A histidine on a strand of the target, a bacterial Archease domain-containing protein, offers a binder two things: a ring to rest against and a backbone open to hydrogen bonding. Nearby loops and a helix complete the site, which here meets a 66-residue minibinder. All structures and effects on binding described below come from computational prediction, and none from experiment.

Target sequence: MGVLGYAYRNCIEEPALSPHWEHFSHDADMGVRGIGNSLAQAFEQAALAMTAIIVDPPAVRPAERVPIHCECPDQELLLVDWLNALVYEMACRNMLFSRFQLKIEDDRLTGTALGEPVDRERHRPTVEVKGATYTALRVKQRKDGSWLAQCVVDV

Starting binder: MIVLAKNMEEFYEFVDRARSAGYEVEVSPEYVRRFRDEGRPVLAILKDPDGRQKLVKVVTDEYYLR

Predicted structure:
């Protein structure tokens, strides 16, 4: 006679993964991946991954605030809009950003990008990002409860 | 992290040194071709034995000083 009621322990007490970013190779472009404990944190980390292609993020002082607003009912398209809004603001303002503070509610993203005007000598930006693409685009909550947000950016 | 390499020989020396230090080096062949043929940057991903990664931009002196 078997005993029912195995206690399932799905990786219990795995720390909610510390928010972080990663890169992955994709032809002559570059993949950016953000991982966080919420959808907003994953989007913030994806933005840091994109920043890291351009400049060393610690070299950018988070001194000036730029508001960002995006609205899209699809979470994956919202990621692309978020990253492309950042690309647009960097180009229009001649700024780099190193900190992001987001809220995502339903289909609306509101938040702030924090950075400063480009200082060529201190920042030494080397690679430009032309935009976020739909390639390898994925936004999902993983089984451990963490969020993943990724796509390929055109460099 | 920025690494300076004048040519393919110095690029491969960098890769060999990174691997000897225990890193896995992930780089697209297309980046290598563009570096060789056009002098454009290589975006390489170094992974240490703990699985942590670092993005390395390998550039020529000429590109870096542009």
């Amino acid at each position: 006679m078997g005993v029912l009621g195995y206690a399932y322990r799905n990786c219990i007490e795995e720390p909610a993964l510390s928010p972080h970013w990663e890169h992955f190779s994709h032809d002559a472009d570059m993949g950016v991946r953000g991982i966080g404990n919420s959808l907003a944190q994953a989007f913030e980390q994806a933005a840091l991954a994109m920043t890291a292609i351009i400049v060393d993020p610690p070299a950018v002082r988070p001194a000036e605030r730029v508001p960002i607003h995006c609205e899209c009912p699809d979470q994956e398209l919202l990621l692309v809009d978020w990253l492309n809004a950042l690309v647009y603001e960097m180009a229009c303002r001649n700024m780099l950003f190193s900190r992001f503070q987001l809220k995502i509610e339903d289909d609306r993203l509101t938040g702030t990008a924090l950075g400063e005007p480009v200082d060529r000598e201190r920042h030494r930006p080397t690679v430009e990002v032309k935009g976020a693409t739909y390639t390898a685009l994925r936004v999902k909550q993983r089984k451990d409860g963490s969020w993943l947000a990724q796509c390929v950016v055109d460099v | 992290m920025i690494v300076l390499a004048k040519n393919m020989e110095e690029f491969y020396e960098f890769v060999d040194r990174a691997r000897s230090a225990g890193y896995e080096v992930e780089v697209s062949p297309e980046y290598v071709r563009r570096f060789r043929d056009e002098g454009r940057p290589v975006l390489a991903i170094l992974k240490d034995p703990d699985g942590r990664q670092k993005l390395v931009k390998v550039v020529t002196d000429e590109y870096y000083l542009r």

The binder lays its sheet across the target, with its Ile45, Gln53 and Leu55 gathered around that histidine, His23. Its second helix meets the target's Asp27 to Asp29 loop, and its third reaches the target's Arg124 and Thr126. Each mutant is made from, and compared with, the reference: the best binder so far.

## Position 17

What happens when the binder's first helix takes the substitution Arg17 to Glu?

Result: Predicted affinity increases, and this mutant becomes the reference. Neither side chain holds a steady target contact, but binder Gln53 now packs against target His23, and binder Tyr63 against target Thr126. The charge reversal presumably acts indirectly.

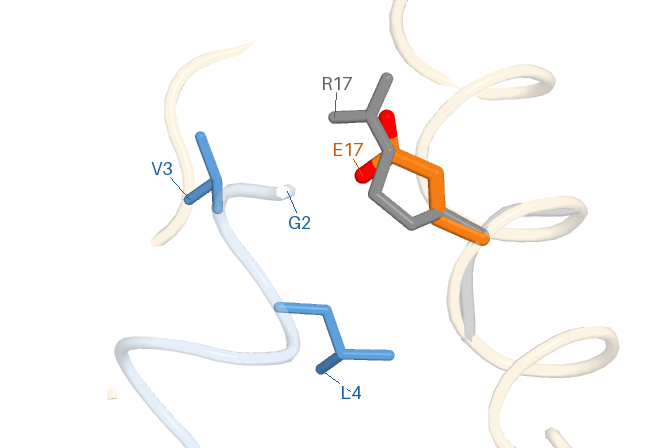
Arg17 to Glu, with the old side chain gray, the new one orange, and target Gly2, Val3 and Leu4 blue. These views use one predicted model apiece and draw its polar contacts as dashes; a bond that most other predictions lack is treated as absent in the text.

## Position 12

On the same helix, what does Tyr12 to Glu do?

Result: It is expected to help, and Glu12 joins Glu17 in the reference. Neither residue engages the target steadily. Glutamate generally suits an exposed helix, but the contacts do not explain the gain.

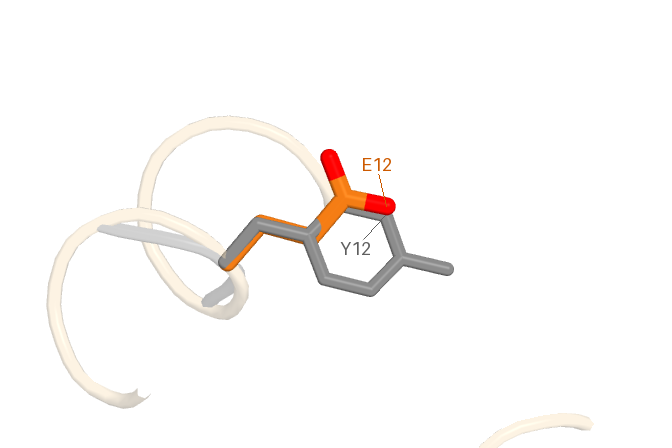
Tyr12 to Glu, with no target residue near enough to draw.

## Positions 23 and 52

How does Tyr23 to Met, in a loop, fare together with Arg52 to Val, on the fourth strand?

Result: The mutant ranks far lower. Neither original residue has a lasting target contact, yet the binder can no longer be placed with confidence. This pair alone cannot tell us which substitution is responsible.

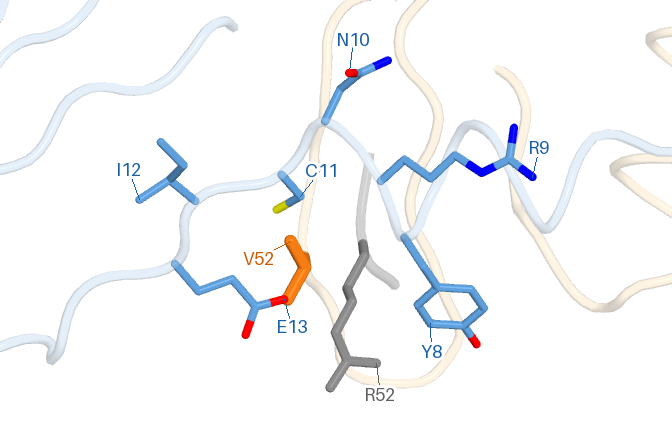
Arg52 to Val, beside target residues Tyr8 through Glu13.

## Positions 31 and 53

What if we combine Tyr31 to Leu, on the second helix, with Gln53 to Asn, on the fourth strand?

Result: Predicted affinity decreases sharply. Tyr31 lies against target Asp27, Ala28 and Asp29 and hydrogen-bonds to the backbone of Ala28 and Asp29; leucine only touches Ala28. Gln53 rests on target Glu22 and His23 and bonds to the His23 backbone, whereas the shorter asparagine keeps no steady contact. Either loss could matter.

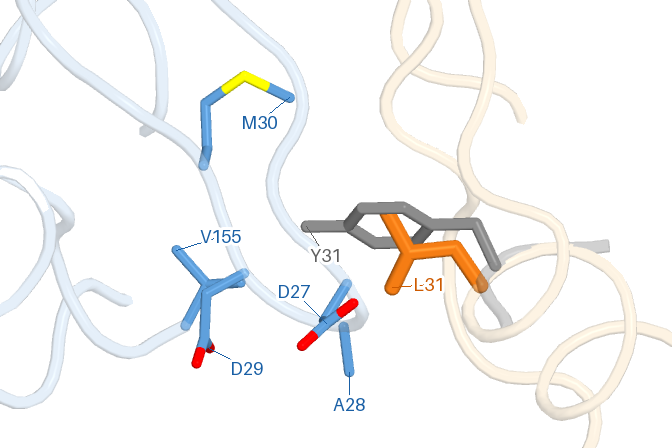
Tyr31 to Leu, with target Asp27 through Met30 and Val155.

## Position 63

What follows from Tyr63 to Ile, on the third helix?

Result: This is expected to hurt greatly. Tyrosine packs against target Thr126 and hydrogen-bonds to its backbone. Isoleucine, shorter and without a hydroxyl, does neither, and new packing between binder Phe14 and target Val3 apparently cannot compensate.

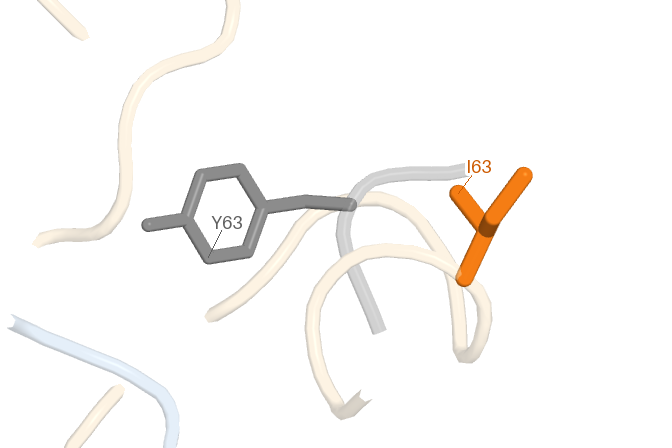
Tyr63 to Ile, with no target residue within drawing range.

## Position 55

Where does Leu55 to Tyr, on the fourth strand, leave us?

Result: The mutant ranks much lower. Leucine nestles among target His23, Met30 and Ile53, while with tyrosine no reliable binding arrangement emerges. The larger, polar-tipped ring probably fits this mostly nonpolar patch poorly.

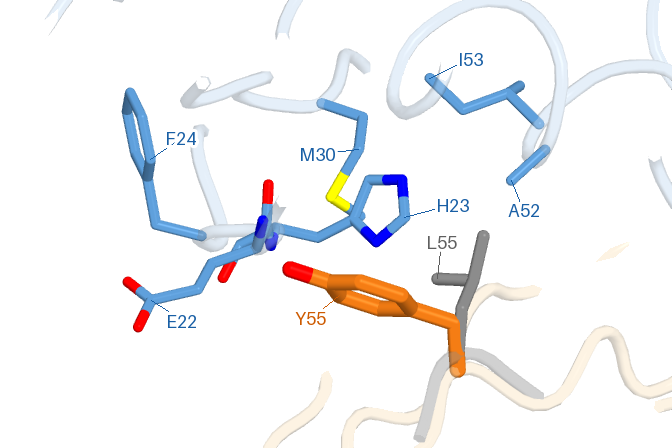
Leu55 to Tyr, among target residues including His23, Met30 and Ile53.

## Position 26

On the second strand, what comes of Glu26 to Ser?

Result: Predicted affinity decreases steeply. Glutamate leans on target Ser25 and hydrogen-bonds to both its side chain and its backbone. With serine, the binder's position becomes uncertain, plausibly because so short a side chain cannot span the gap.

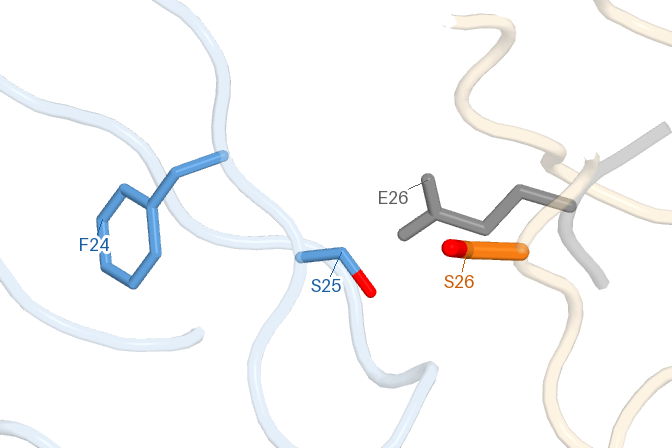
Glu26 to Ser, facing target Phe24 and Ser25.

## Position 27

And Val27 to Ser, in the adjoining loop?

Result: It ranks far lower. Both residues merely graze target Ser25. However, binder Glu26 loses its bond to the Ser25 backbone and binder Gln53 its packing on target His23, although binder Tyr31 gains contact with target Val155. Valine may help hold its neighbour in position.

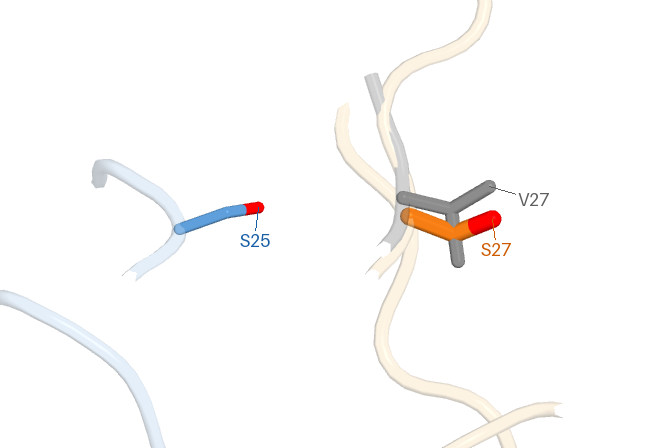
Val27 to Ser, near target Ser25.

## Position 31

What would you predict for Tyr31 to Lys?

Result: The substitution is expected to hurt badly. Tyrosine's packing and hydrogen bonds along the target's Asp27 to Asp29 loop give way to an unresolved complex. Despite its aspartates, this loop may prefer an uncharged side chain lying against it.

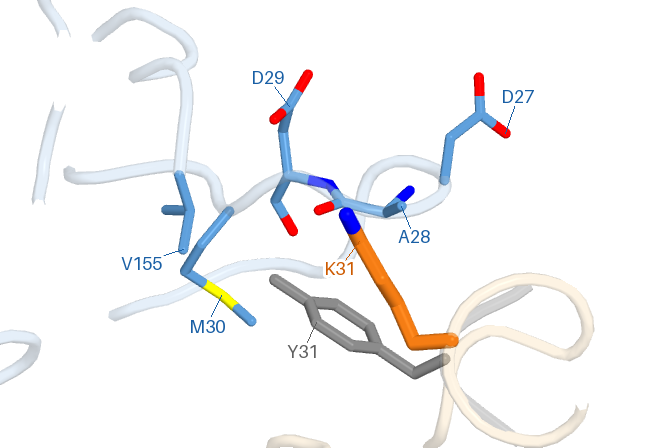
Tyr31 to Lys, with target Asp27 through Met30 and Val155.

## Position 52

What does reversing a charge with Arg52 to Glu do?

Result: Predicted affinity decreases greatly. Arginine has no stable partner on the target, yet the mutant lacks a dependable placement. The contacts offer no explanation.

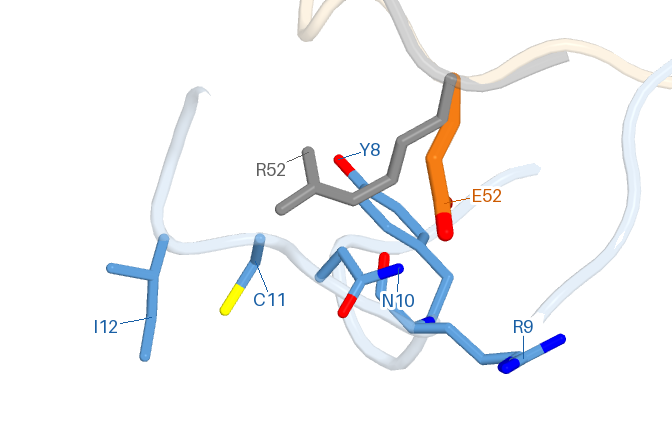
Arg52 to Glu, beside target Tyr8 through Ile12.

## Position 53

How does the binder take Gln53 to Tyr?

Result: This mutant ranks far below the reference. Glutamine fits against target Glu22 and His23, bonding to the latter's backbone; with tyrosine, the docking is doubtful. Together with the asparagine mutant, this suggests that glutamine's particular reach and shape matter.

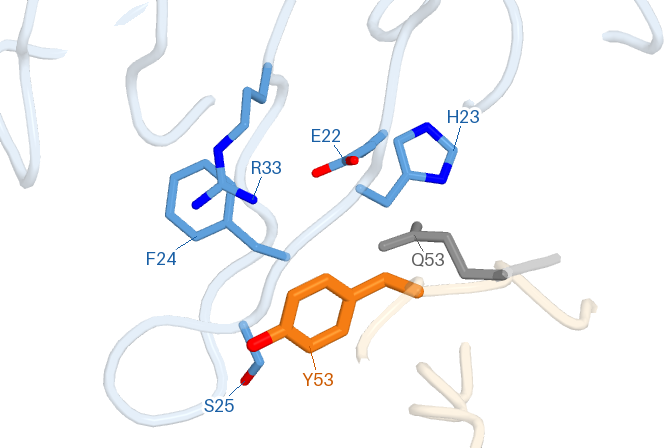
Gln53 to Tyr, with target Glu22 through Ser25 and Arg33.

## Position 52 again

What about a nonpolar substitution, Arg52 to Leu?

Result: It is expected to hurt severely, and the complex cannot be modelled confidently. Mutants carrying valine, glutamate and leucine here all fare alike. Arginine may support the binder's own fold or charge balance, since it makes no steady target contact.

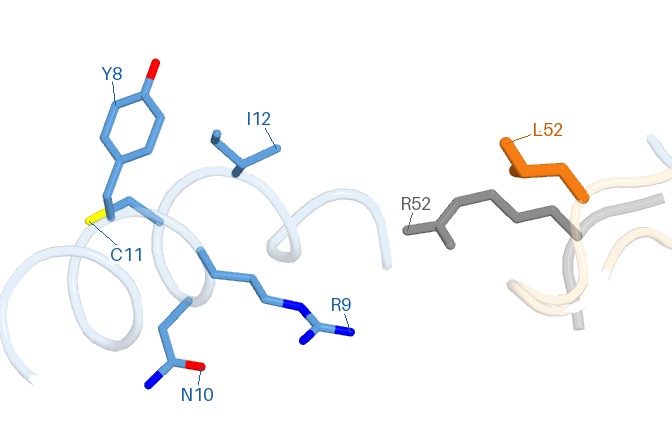
Arg52 to Leu, beside target Tyr8 through Ile12.

## Position 55 again

Which way does Leu55 to Lys move the prediction?

Result: Predicted affinity decreases by a wide margin. Leucine's seat on target His23, Met30 and Ile53 is replaced by no trustworthy arrangement. Burying a charge against methionine and isoleucine is likely costly.

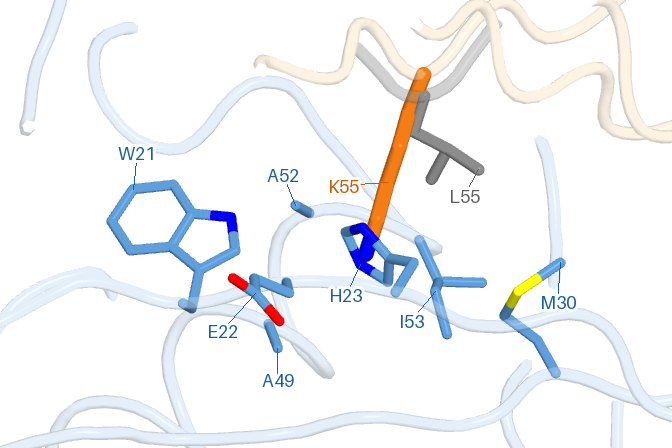
Leu55 to Lys, among target residues including His23, Met30 and Ile53.

## Position 54

One residue back along the strand, what does Lys54 to Glu bring?

Result: The mutant ranks much lower. Lysine has no persistent target contact, while glutamate touches target Tyr8, and binder Gln53 stops packing on target His23. The strand may shift, but these small changes do not clearly explain so large a drop.

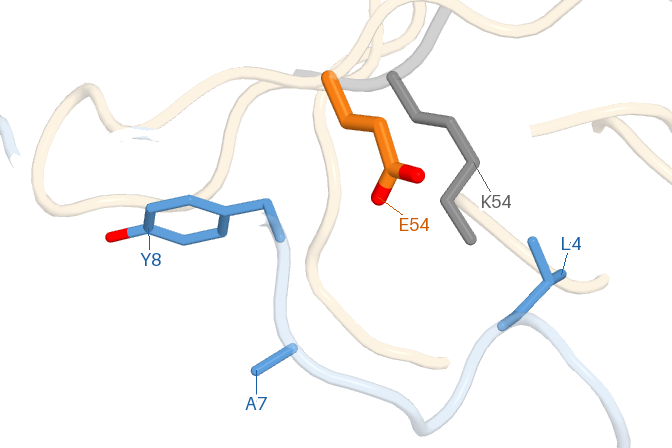
Lys54 to Glu, with target Leu4, Ala7 and Tyr8.

## Positions 31 and 42

What if Tyr31 to Met comes with Val42 to Ala, on the third strand?

Result: Predicted affinity increases, and both substitutions enter the reference. Methionine keeps the packing on target Ala28 and Asp29 but gives up tyrosine's hydrogen bonds and its contact with Asp27. Position 42 has no steady target contact either way.

Elsewhere, binder Glu30 settles against target Asp27, and binder Arg34 bonds to the backbone of target Val155. Less favorably, binder Arg40 nears the like charge of target Lys130, and binder Gln53 loses its packing on target His23. Flexible methionine may let the second helix seat differently, but neither substitution can be credited alone.

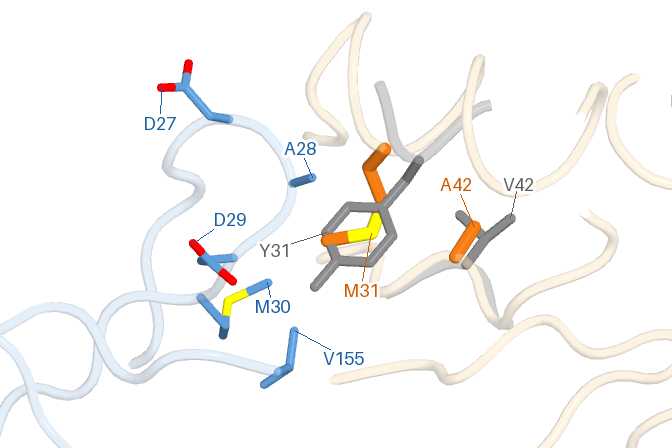
Tyr31 to Met and Val42 to Ala, with target Asp27 through Met30 and Val155.

## Position 2

On the first strand, how does Ile2 to Glu fare?

Result: It ranks lower. Glutamate keeps isoleucine's packing on target Thr126, adds a hydrogen bond to it, and forms a salt bridge with target Arg124. But binder Tyr63 loses its bond to the Thr126 backbone. That loss, with the cost of stripping water from a charge, may outweigh the gains.

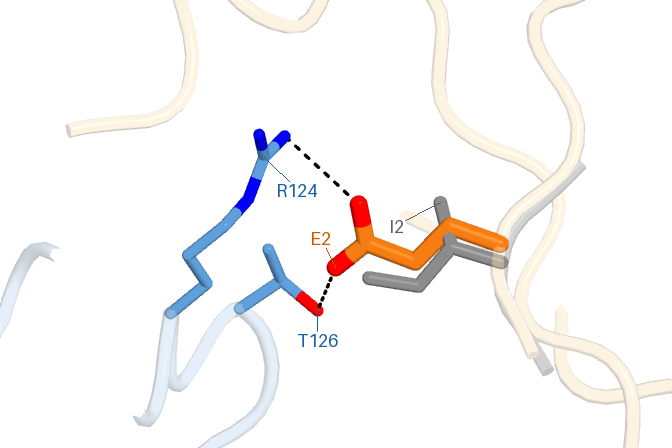
Ile2 to Glu, facing target Arg124 and Thr126.

## Position 30

What do you expect from Glu30 to Phe, on the second helix?

Result: The substitution is expected to hurt. Both side chains lie against target Asp27 and Ala28, but binder Arg34 no longer packs on Ala28. The bulky ring may displace this helical neighbour.

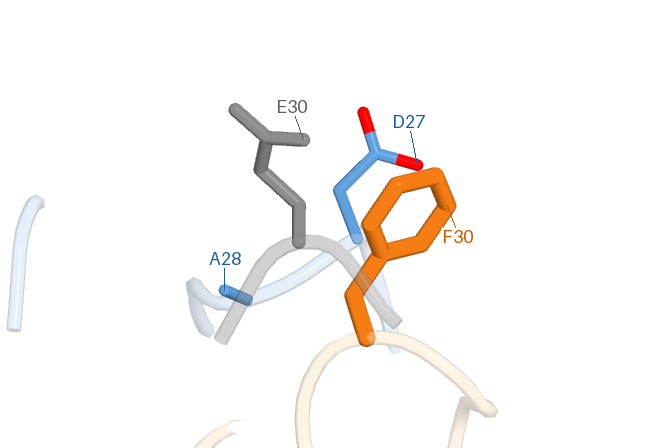
Glu30 to Phe, beside target Asp27 and Ala28.

## Positions 55 and 66

What happens with Leu55 to Gly plus Arg66 to Lys, at the binder's tail?

Result: Predicted affinity decreases sharply. In the reference, Leu55 covers target His23, Met30 and Ile53, and the Arg66 backbone bonds to target Arg120; the mutant finds no convincing placement. Glycine is the likelier cause, since it removes the side chain and tends to weaken strands, but the substitutions are not tested separately.

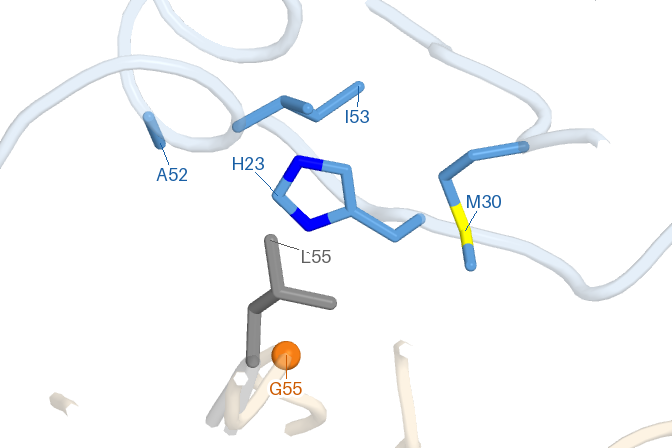
Leu55 to Gly, with target His23, Met30, Ala52 and Ile53.

## What the predictions favor

The best design overall carries Tyr12 to Glu, Arg17 to Glu, Tyr31 to Met and Val42 to Ala. It ranks far higher than the start, and its interface is predicted with confidence.

Final binder: MIVLAKNMEEFEEFVDEARSAGYEVEVSPEMVRRFRDEGRPALAILKDPDGRQKLVKVVTDEYYLR

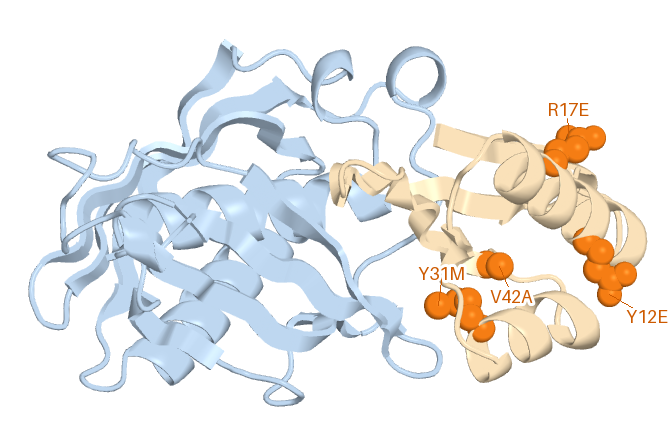
The final complex, with the target pale blue, the binder pale orange and the substituted side chains as orange spheres.

So what does this target want? At the centre, the predictions favor a medium-sized nonpolar side chain, binder Leu55, against target His23, Met30 and Ile53. Binder Leu43 and Ile45 extend that packing, and Lys57 bonds to the backbone of the target's helix, though none of these is varied.

Around the centre, they favor polar side chains that reach the target's backbone: binder Glu26 at target Ser25, Gln53 at target His23, and Tyr63 at target Thr126. Binder position 31 appears to need uncharged packing across target Ala28 and Asp29, supplied by tyrosine or, alongside Ala42, by methionine.

The predictions argue against shortening those polar side chains, putting tyrosine at binder positions 53 or 55, or placing lysine at 31 or 55. They prefer Ile2 and Glu30 unchanged, even where a substitution offers a salt bridge. Among binder residues with little or no target contact, they favor glutamate at 12 and 17, and keeping Val27, Arg52 and Lys54.